# Mutating a minibinder against ribosomal RNA large subunit methyltransferase H

Target sequence: MQITIVAVGTRMPNWIQEGFIEYHRRLPVNIRPKLIEVPLTKRRKTTVKENAVEKESEALFKKTQQDDCVIALDVLGSKVSTDQVADFLTDWQLQSKNIYFLIGGPDGISPNYIRRAQFCWSLSEMTLPHSLVRIILLEQLYRAWSIRSSHPYHRA

Starting binder sequence: SRPERQDREIKELVKQIEALTDDEEVQEFMQLLLAYLERHPNDAPFYKLAIVILKLILKDAEEQAAKQ

This is the structural model for those sequences.
């Protein structure tokens, strides 16, 4: 099993970078994701917002292959419980899956591209800073691993 | 129920950060983080995540202030 996070946004503030490292190192090596960052497209006053989102979404999906399990993270996605994530981790490990989590920029992922993903998940019904989503994903994976492994973290 | 000790620590960290910086990106980030905690008061692991991030923001703000 290999997990890759492809996230819009480069040159993150130090507290995002260090926060990502903190949660990344907590994960066991077999579920520890690789991070690929793609550029945030500038929203110009003369350019339609949808063009920036489309360009970002294209860059995200270009990192994936046809046989990959692609999960788009978007507020309009299906809610997943920690138990469901734990079940997914078990299945992915048994099947030796290549997993891609795609995280859009401030305006999300293009609906035209979301339809290409195998799943679309929502980590929260409310808007979160797009830069924080990559850290929240790591925390959610750690929480799910903790439940599967009976580690005390998920109870605290 | 809301983790009372962690909630107090978050409020203190926010006050310390606000005293050191008026950076708009930092303020917006903190407001969204606090709004999430209000909507999910029983998410103890997220309180721990919030404390980690706020400590890193405070460290950065202290380093920026020291450069002046």
């Amino acid at each position: 099993m290999q997990i890759t996070i492809v996230a819009v946004g480069t040159r993150m503030p130090n507290w995002i970078q260090e926060g990502f490292i903190e949660y990344h190192r907590r994960l066991p090596v077999n579920i520890r994701p690789k991070l690929i960052e793609v550029p945030l497209t500038k929203r110009r006053k003369t350019t339609v917002k949808e063009n920036a989102v489309e360009k970002e979404s294209e860059a995200l999906f270009k990192k994936t292959q046809q046989d990959d399990c692609v999960i788009a993270l978007d507020v309009l996605g299906s809610k997943v419980s920690t138990d469901q994530v734990a079940d997914f981790l078990t299945d992915w490990q048994l099947q030796s899956k290549n997993i891609y989590f795609l995280i859009g920029g401030p305006d999300g992922i293009s609906p035209n591209y979301i339809r290409r993903a195998q799943f679309c998940w929502s980590l929260s019904e409310m808007t979160l800073p797009h830069s924080l989503v990559r850290i929240i994903l790591l925390e959610q994976l750690y929480r799910a691993w903790s439940i599967r492994s009976s580690h005390p973290y998920h109870r605290a | 129920s809301r983790p009372e000790r962690q909630d107090r620590e978050i409020k203190e960290l926010v006050k310390q950060i606000e005293a050191l910086t008026d950076d708009e990106e930092v303020q917006e980030f903190m407001q969204l983080l606090l709004a999430y905690l209000e909507r999910h008061p029983n998410d103890a692991p997220f309180y721990k995540l919030a404390i980690v991030i706020l400590k890193l923001i405070l460290k950065d703000a202290e380093e920026q202030a020291a450069k002046q």

The target is ribosomal RNA large subunit methyltransferase H from Cellvibrionales. The site includes a helix carrying W15, E18 and Y23, a loop from S124 to P129, another helix carrying L132, I135, I136 and R143, and the end of the chain, Y153 to A156. The 68-residue binder faces it with helices 2 and 3 and the loop between them.

Nothing here is measured in a lab: the structures and every effect on binding are computational predictions. Each mutant is made from, and compared with, the best design so far, which I call the parent sequence.

## 1. K48→W

For the binder in complex with the target, K48→W is predicted to be a strongly affinity-reducing change. K48, on binder helix 3, only grazes target Y23, while the tryptophan lies against target Y153 and hydrogen bonds to it. Meanwhile, binder F29 loses target W15 and I16, and binder L32 loses target P129. Accommodating the big ring may cost more on helix 2 than it earns locally.

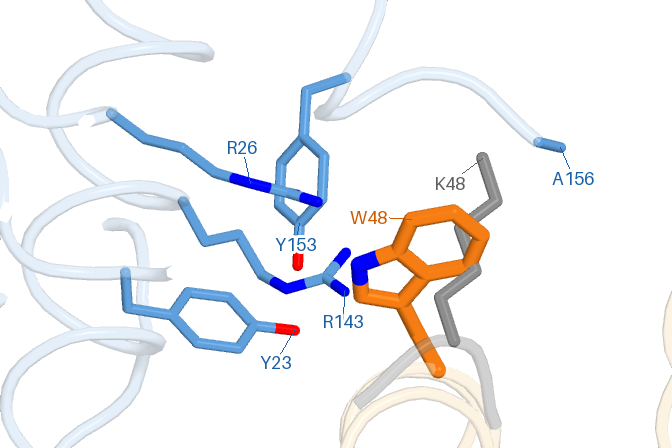
K48→W near target Y23 and Y153, with the old side chain in gray, the new one in orange and target residues in blue. Here and below, any dashes link polar atoms that lie close in one sampled model; some don't hold up in repeat predictions, and the text doesn't count them.

## 2. E25→I

With E25→I, the binder's modelled hold on the target loosens sharply. This helix 2 position goes from brushing target P13 to packing against target W15. However, binder F29 loses target I16 and P129, and binder Y36 loses target L128. The added hydrophobic contact seems to come at the expense of existing ones.

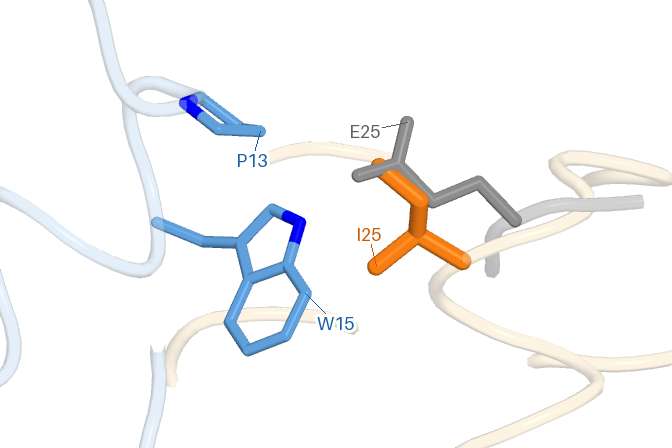
E25→I beside target P13 and W15.

## 3. P45→V + I53→W

In this model, P45→V + I53→W appears to leave the binder much worse at binding the target. On helix 3 of the parent sequence, P45 rests on target R143, and I53 lightly touches target W15, G19, L132 and I135. The mutant cannot be placed reliably on the target. Tryptophan may be too bulky here, or the helix may need its proline, but the pair doesn't tell us which.

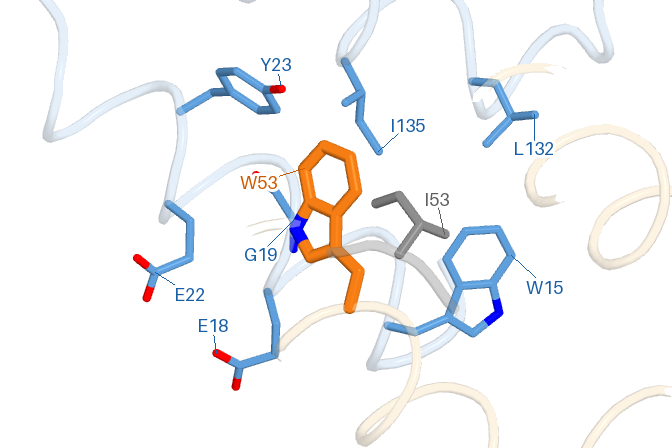
I53→W among target W15, G19, Y23, L132 and I135.

## 4. F29→L + L56→F

The predicted outcome of F29→L + L56→F is a large loss of binding. Binder F29 covers target W15, I16, P129 and L132, while binder L56 meets target W15 and E18. No dependable bound arrangement emerges for the mutant. Both positions stay hydrophobic, so I suspect a problem of shape around target W15.

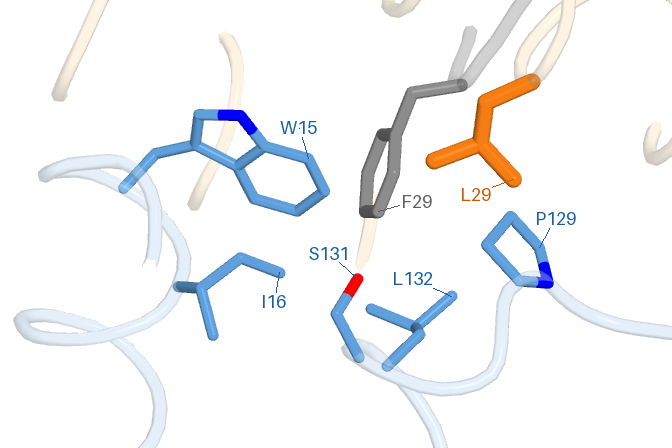
F29→L with target W15, I16, P129 and L132.

## 5. L32→V + D43→V

In silico, L32→V + D43→V should lower affinity for the target. Valine at binder position 32 keeps the leucine's contact with target P129. In the binder loop, valine gives up the salt bridge from D43 to target R143 and finds no stable partner. That is the clearest loss, though either mutation could contribute.

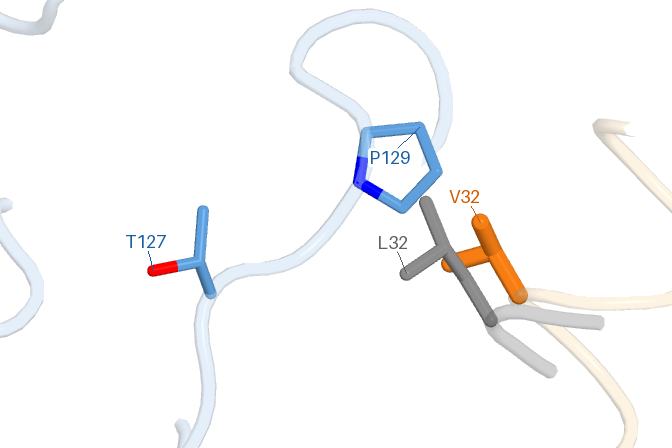
L32→V beside target T127 and P129.

## 6. V26→A + L49→E

The V26→A + L49→E variant is computed to be strongly affinity-reducing. Binder position 26 only skims target W15 either way. Binder L49 sits among target Y23, I135, I136 and E139, but the glutamate pairs with target R143 instead, and the binder shifts, bringing its K48 close to that same positive charge. A carboxylate probably fits badly in a mostly hydrophobic patch that already has an acid beside it.

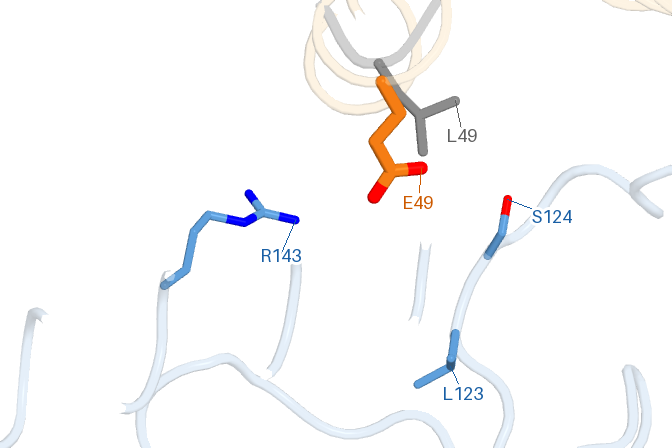
L49→E near target L123, S124 and R143, with the old binder laid onto the new pose.

## 7. L32→F

With L32→F, the binder's predicted hold on the target tightens. From helix 2, leucine packs only against target P129, whereas phenylalanine also reaches target M126, L128 and L132. The broader ring plausibly covers nonpolar surface that leucine leaves open. Binder E25 and I53 also settle against target W15, although the salt bridge from binder K59 to target E18 drops out. This mutant becomes the parent sequence.

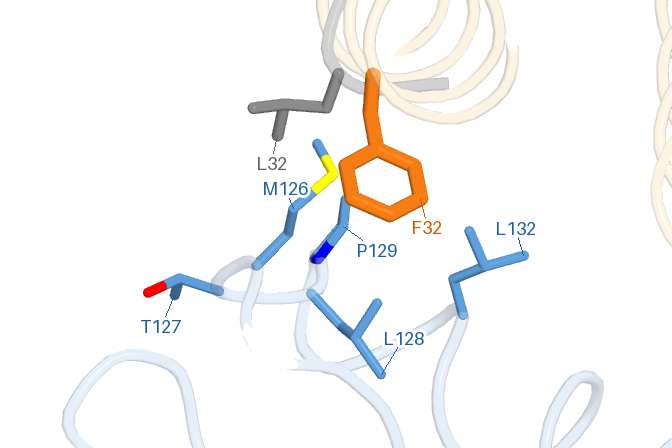
L32→F with target M126, L128, P129 and L132.

## 8. D43→M

In this model, D43→M appears to leave the binder far worse at binding. The binder loop loses its salt bridge to target R143, and methionine makes no lasting contact in return. Nearby, binder R39 and H40 lose their polar links to target E125. This single mutation suggests that the aspartate both pairs a charge and helps position the loop.

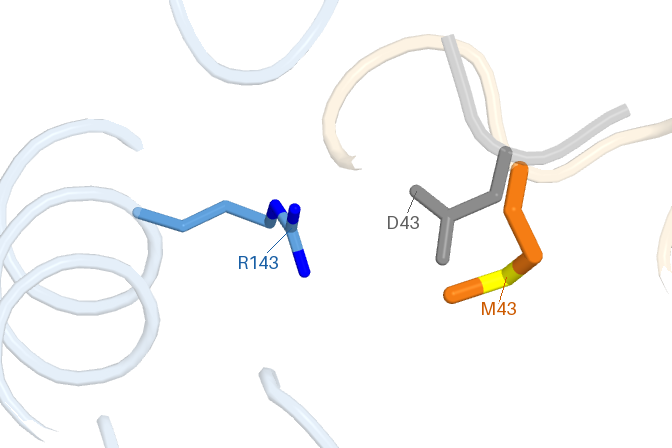
D43→M beside target R143.

## 9. E25→H + D43→E

The computed outcome of E25→H + D43→E is a large loss of binding. Histidine keeps the contact with target W15 and adds P13. Glutamate retains the negative charge but fails to hold target R143, and binder H40 loses its hydrogen bond to target E125. Length may matter as well as charge at binder position 43, though the histidine could share the blame.

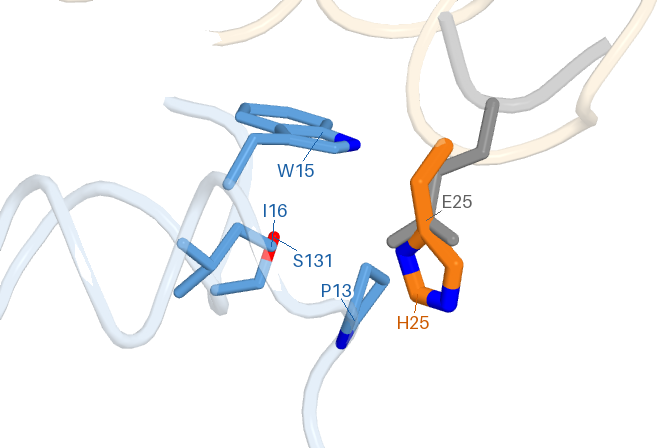
E25→H near target P13, W15, I16 and S131.

## 10. R39→K

In silico, R39→K should not appreciably alter affinity. Arginine, at the end of binder helix 2, forms a salt bridge with target E125 and leans on M126. Lysine gives up the methionine contact but keeps the bridge, so either positive side chain seems to serve. The parent sequence keeps R39.

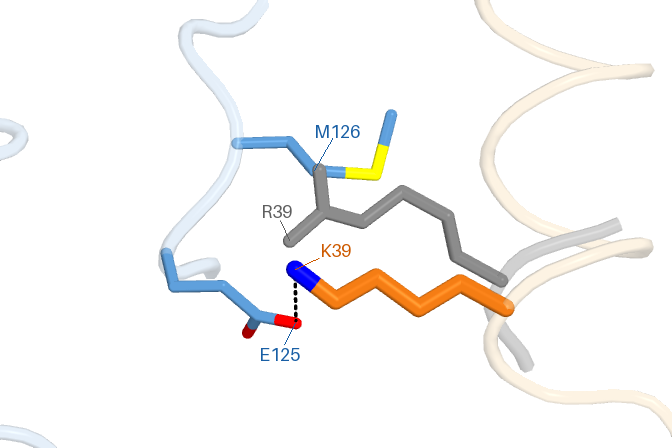
R39→K with target E125 and M126.

## 11. F32→Q

For the modelled complex, F32→Q is a strongly affinity-reducing change. Glutamine still meets target P129 but loses the ring's contacts with target M126, L128 and L132. Binder E25 and I53 also come away from target W15. A flexible polar amide looks like a poor substitute for a flat hydrophobic face here.

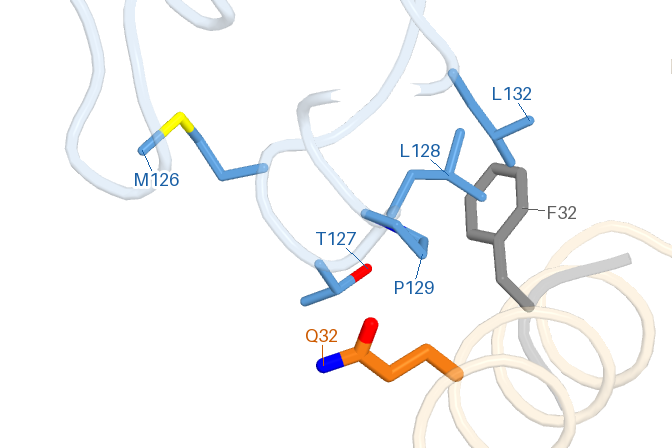
F32→Q with target M126, L128, P129 and L132.

## 12. A44→G

With A44→G, the predicted hold on the target is essentially unchanged. Alanine, at the start of binder helix 3, hardly reaches target A156, while glycine makes a backbone-to-backbone hydrogen bond with it. Glycine's flexibility may offset that bond, or a bond to the chain's last residue may be worth little. The mutation is not carried forward.

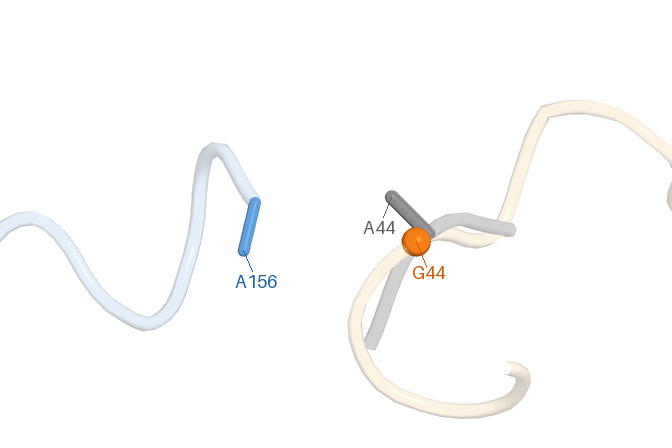
A44→G beside target A156.

## 13. L49→F + D60→E

In this model, L49→F + D60→E appears to leave the binder no better or worse at binding. Binder position 49 extends its reach from target Y23 to I135, I136 and E139. Farther along helix 3, the glutamate keeps target W15, hydrogen bonds to its backbone and adds target N14. Losses elsewhere may cancel this: binder E25 and L56 leave target W15, and binder I53 leaves target I135. The parent sequence stands.

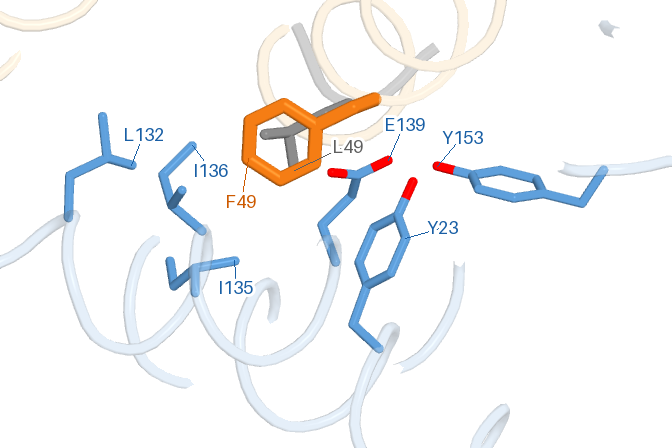
L49→F among target Y23, I135, I136 and E139.

## 14. A35→E

The expected outcome of A35→E is no real change in binding. From binder helix 2, the longer glutamate lies against target M126, which alanine only grazes, but binder R39 loses its salt bridge to target E125. This looks like an even trade, and the parent sequence keeps A35.

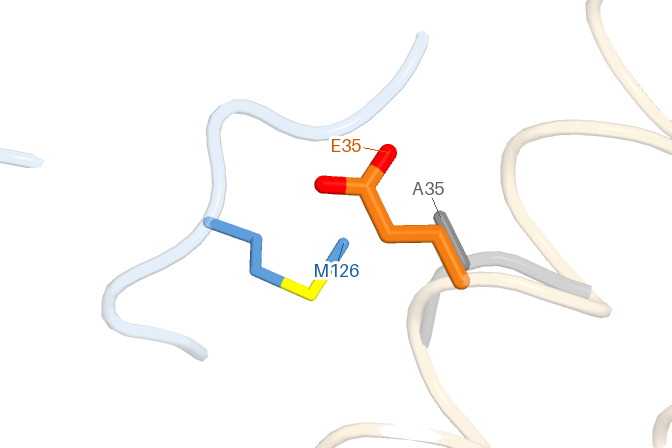
A35→E beside target M126.

## 15. Y36→N + P45→I

In silico, Y36→N + P45→I should lower affinity a great deal. Asparagine retains the tyrosine's contact with target M126. Binder P45 sits against target R143 and Y153, whereas isoleucine only brushes target Q140 and R143. The binder moves, separating its F32 from target M126 and its R39 from target E125. The proline may help seat helix 3, but its effect is not isolated.

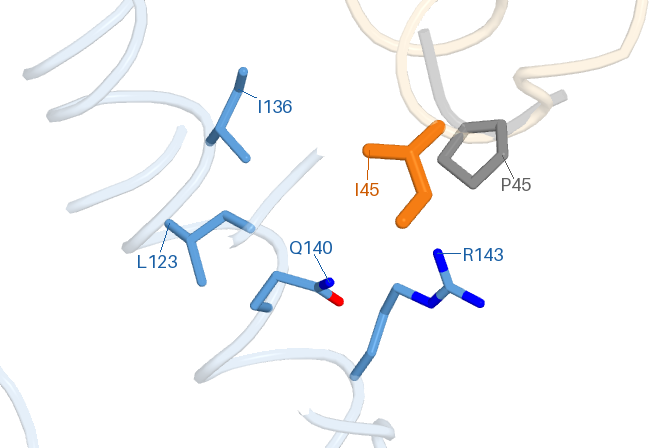
P45→I near target I136, Q140 and R143, with the old binder laid onto the new pose.

## 16. V52→I

For the binder in complex with the target, V52→I is predicted to be affinity-neutral. Both side chains reach from helix 3 to target E22 and Y23. There seems to be room for the extra carbon but little reward for it, so V52 stays.

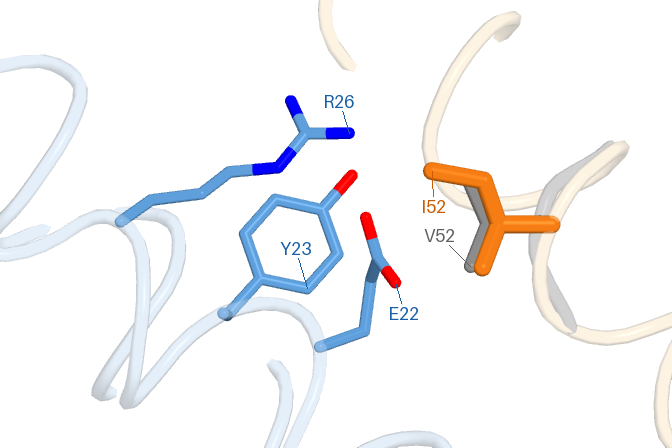
V52→I with target E22, Y23 and R26.

## 17. R39→Y + F46→W

With R39→Y + F46→W, the computed hold on the target loosens greatly. Tyrosine keeps target M126 but replaces the salt bridge to target E125 with a hydrogen bond, and binder H40 loses its own bond to that glutamate. At binder position 46, either ring contacts target I136. Weaker charge pairing is a plausible cause, as is the tryptophan's bulk.

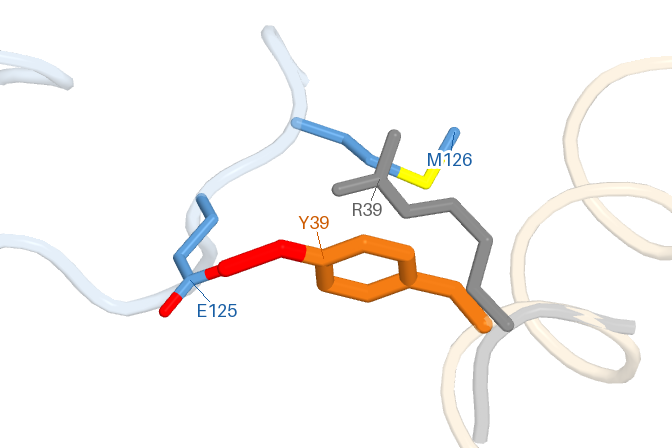
R39→Y with target E125 and M126.

## 18. E25→Y + I53→H

In this model, E25→Y + I53→H appears to leave the binder much worse at binding. Tyrosine keeps target W15 and adds I16 and a hydrogen bond to S131. Histidine keeps target I135 but trades W15 for G19 and Y23, while binder V52 loses target Y23. Burying a polar ring may outweigh the new contacts, though neither mutation is tested alone.

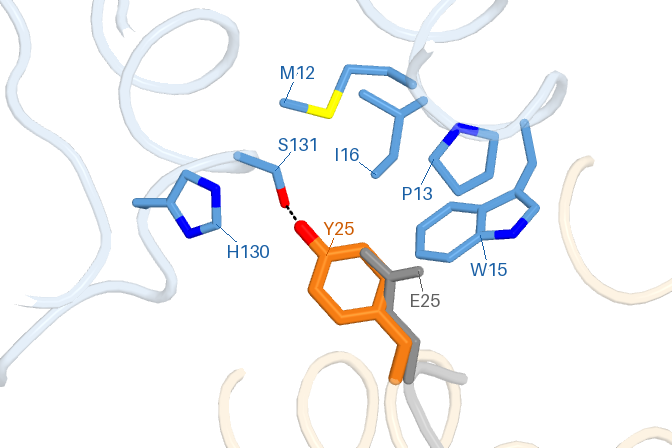
E25→Y near target W15, I16 and S131.

## 19. F29→V + L49→F

The predicted outcome of F29→V + L49→F is a gain in binding. Valine keeps target W15 and P129 while giving up I16, S131 and L132. The new phenylalanine spreads from target Y23 onto L132, I135, I136 and E139. Binder F32 also gains target I136, and binder I53 gains target L132.

Since L49→F is neutral when paired with D60→E, trimming binder position 29 may let the new ring and its neighbours settle better. That is an inference, as neither mutation appears alone. Both are carried forward.

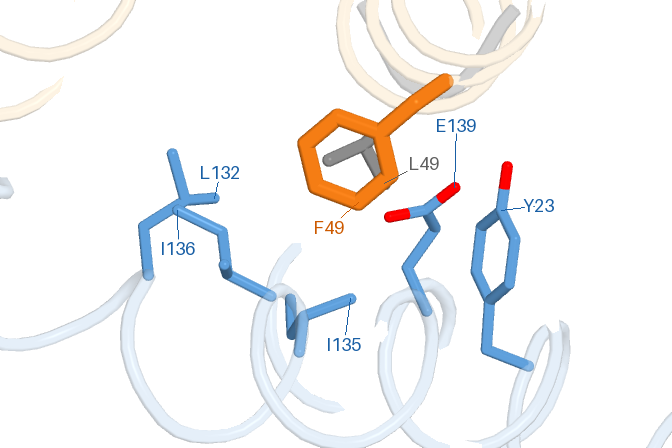
L49→F among target Y23, L132, I135, I136 and E139.

## The best design

The best design carries F29→V + L32→F + L49→F. It is predicted to bind far better than the starting binder, with a confidently modelled interface.

Final binder sequence: SRPERQDREIKELVKQIEALTDDEEVQEVMQFLLAYLERHPNDAPFYKFAIVILKLILKDAEEQAAKQ

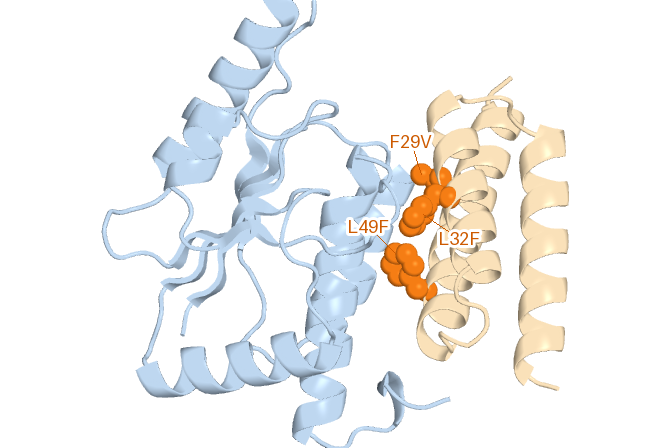
The whole final complex, with the target in pale blue, the binder in pale orange and binder V29, F32 and F49 as orange spheres.

## What this target wants from a binder

The predictions favor a closely fitted hydrophobic centre. The clearest case is binder position 32, where phenylalanine covers target M126, L128, P129 and L132 and beats both leucine and glutamine. Binder position 49 suits a hydrophobic side chain facing target Y23, I135 and I136, with phenylalanine favored in combination with valine at 29. In the best design, binder V26, V29, I53, L56 and I57 surround target W15 with aliphatic side chains.

Around that centre, they favor specific polar partners: aspartate at binder position 43 for target R143, and arginine or lysine at 39, alongside H40, for target E125. I would also keep binder E25 and P45, since every mutant replacing them fares much worse, although the proline is only ever changed in pairs. Binder positions 35, 44 and 52 tolerate the substitutions tried without benefiting.

The predictions argue against glutamine at binder position 32, tryptophan at 48 and replacing D43. Less directly, paired mutations warn against a charge at 49 and a bulky or polar ring at 53. Several poor mutants gain contacts at the mutated residue, so always check what the rest of the interface gives up in exchange.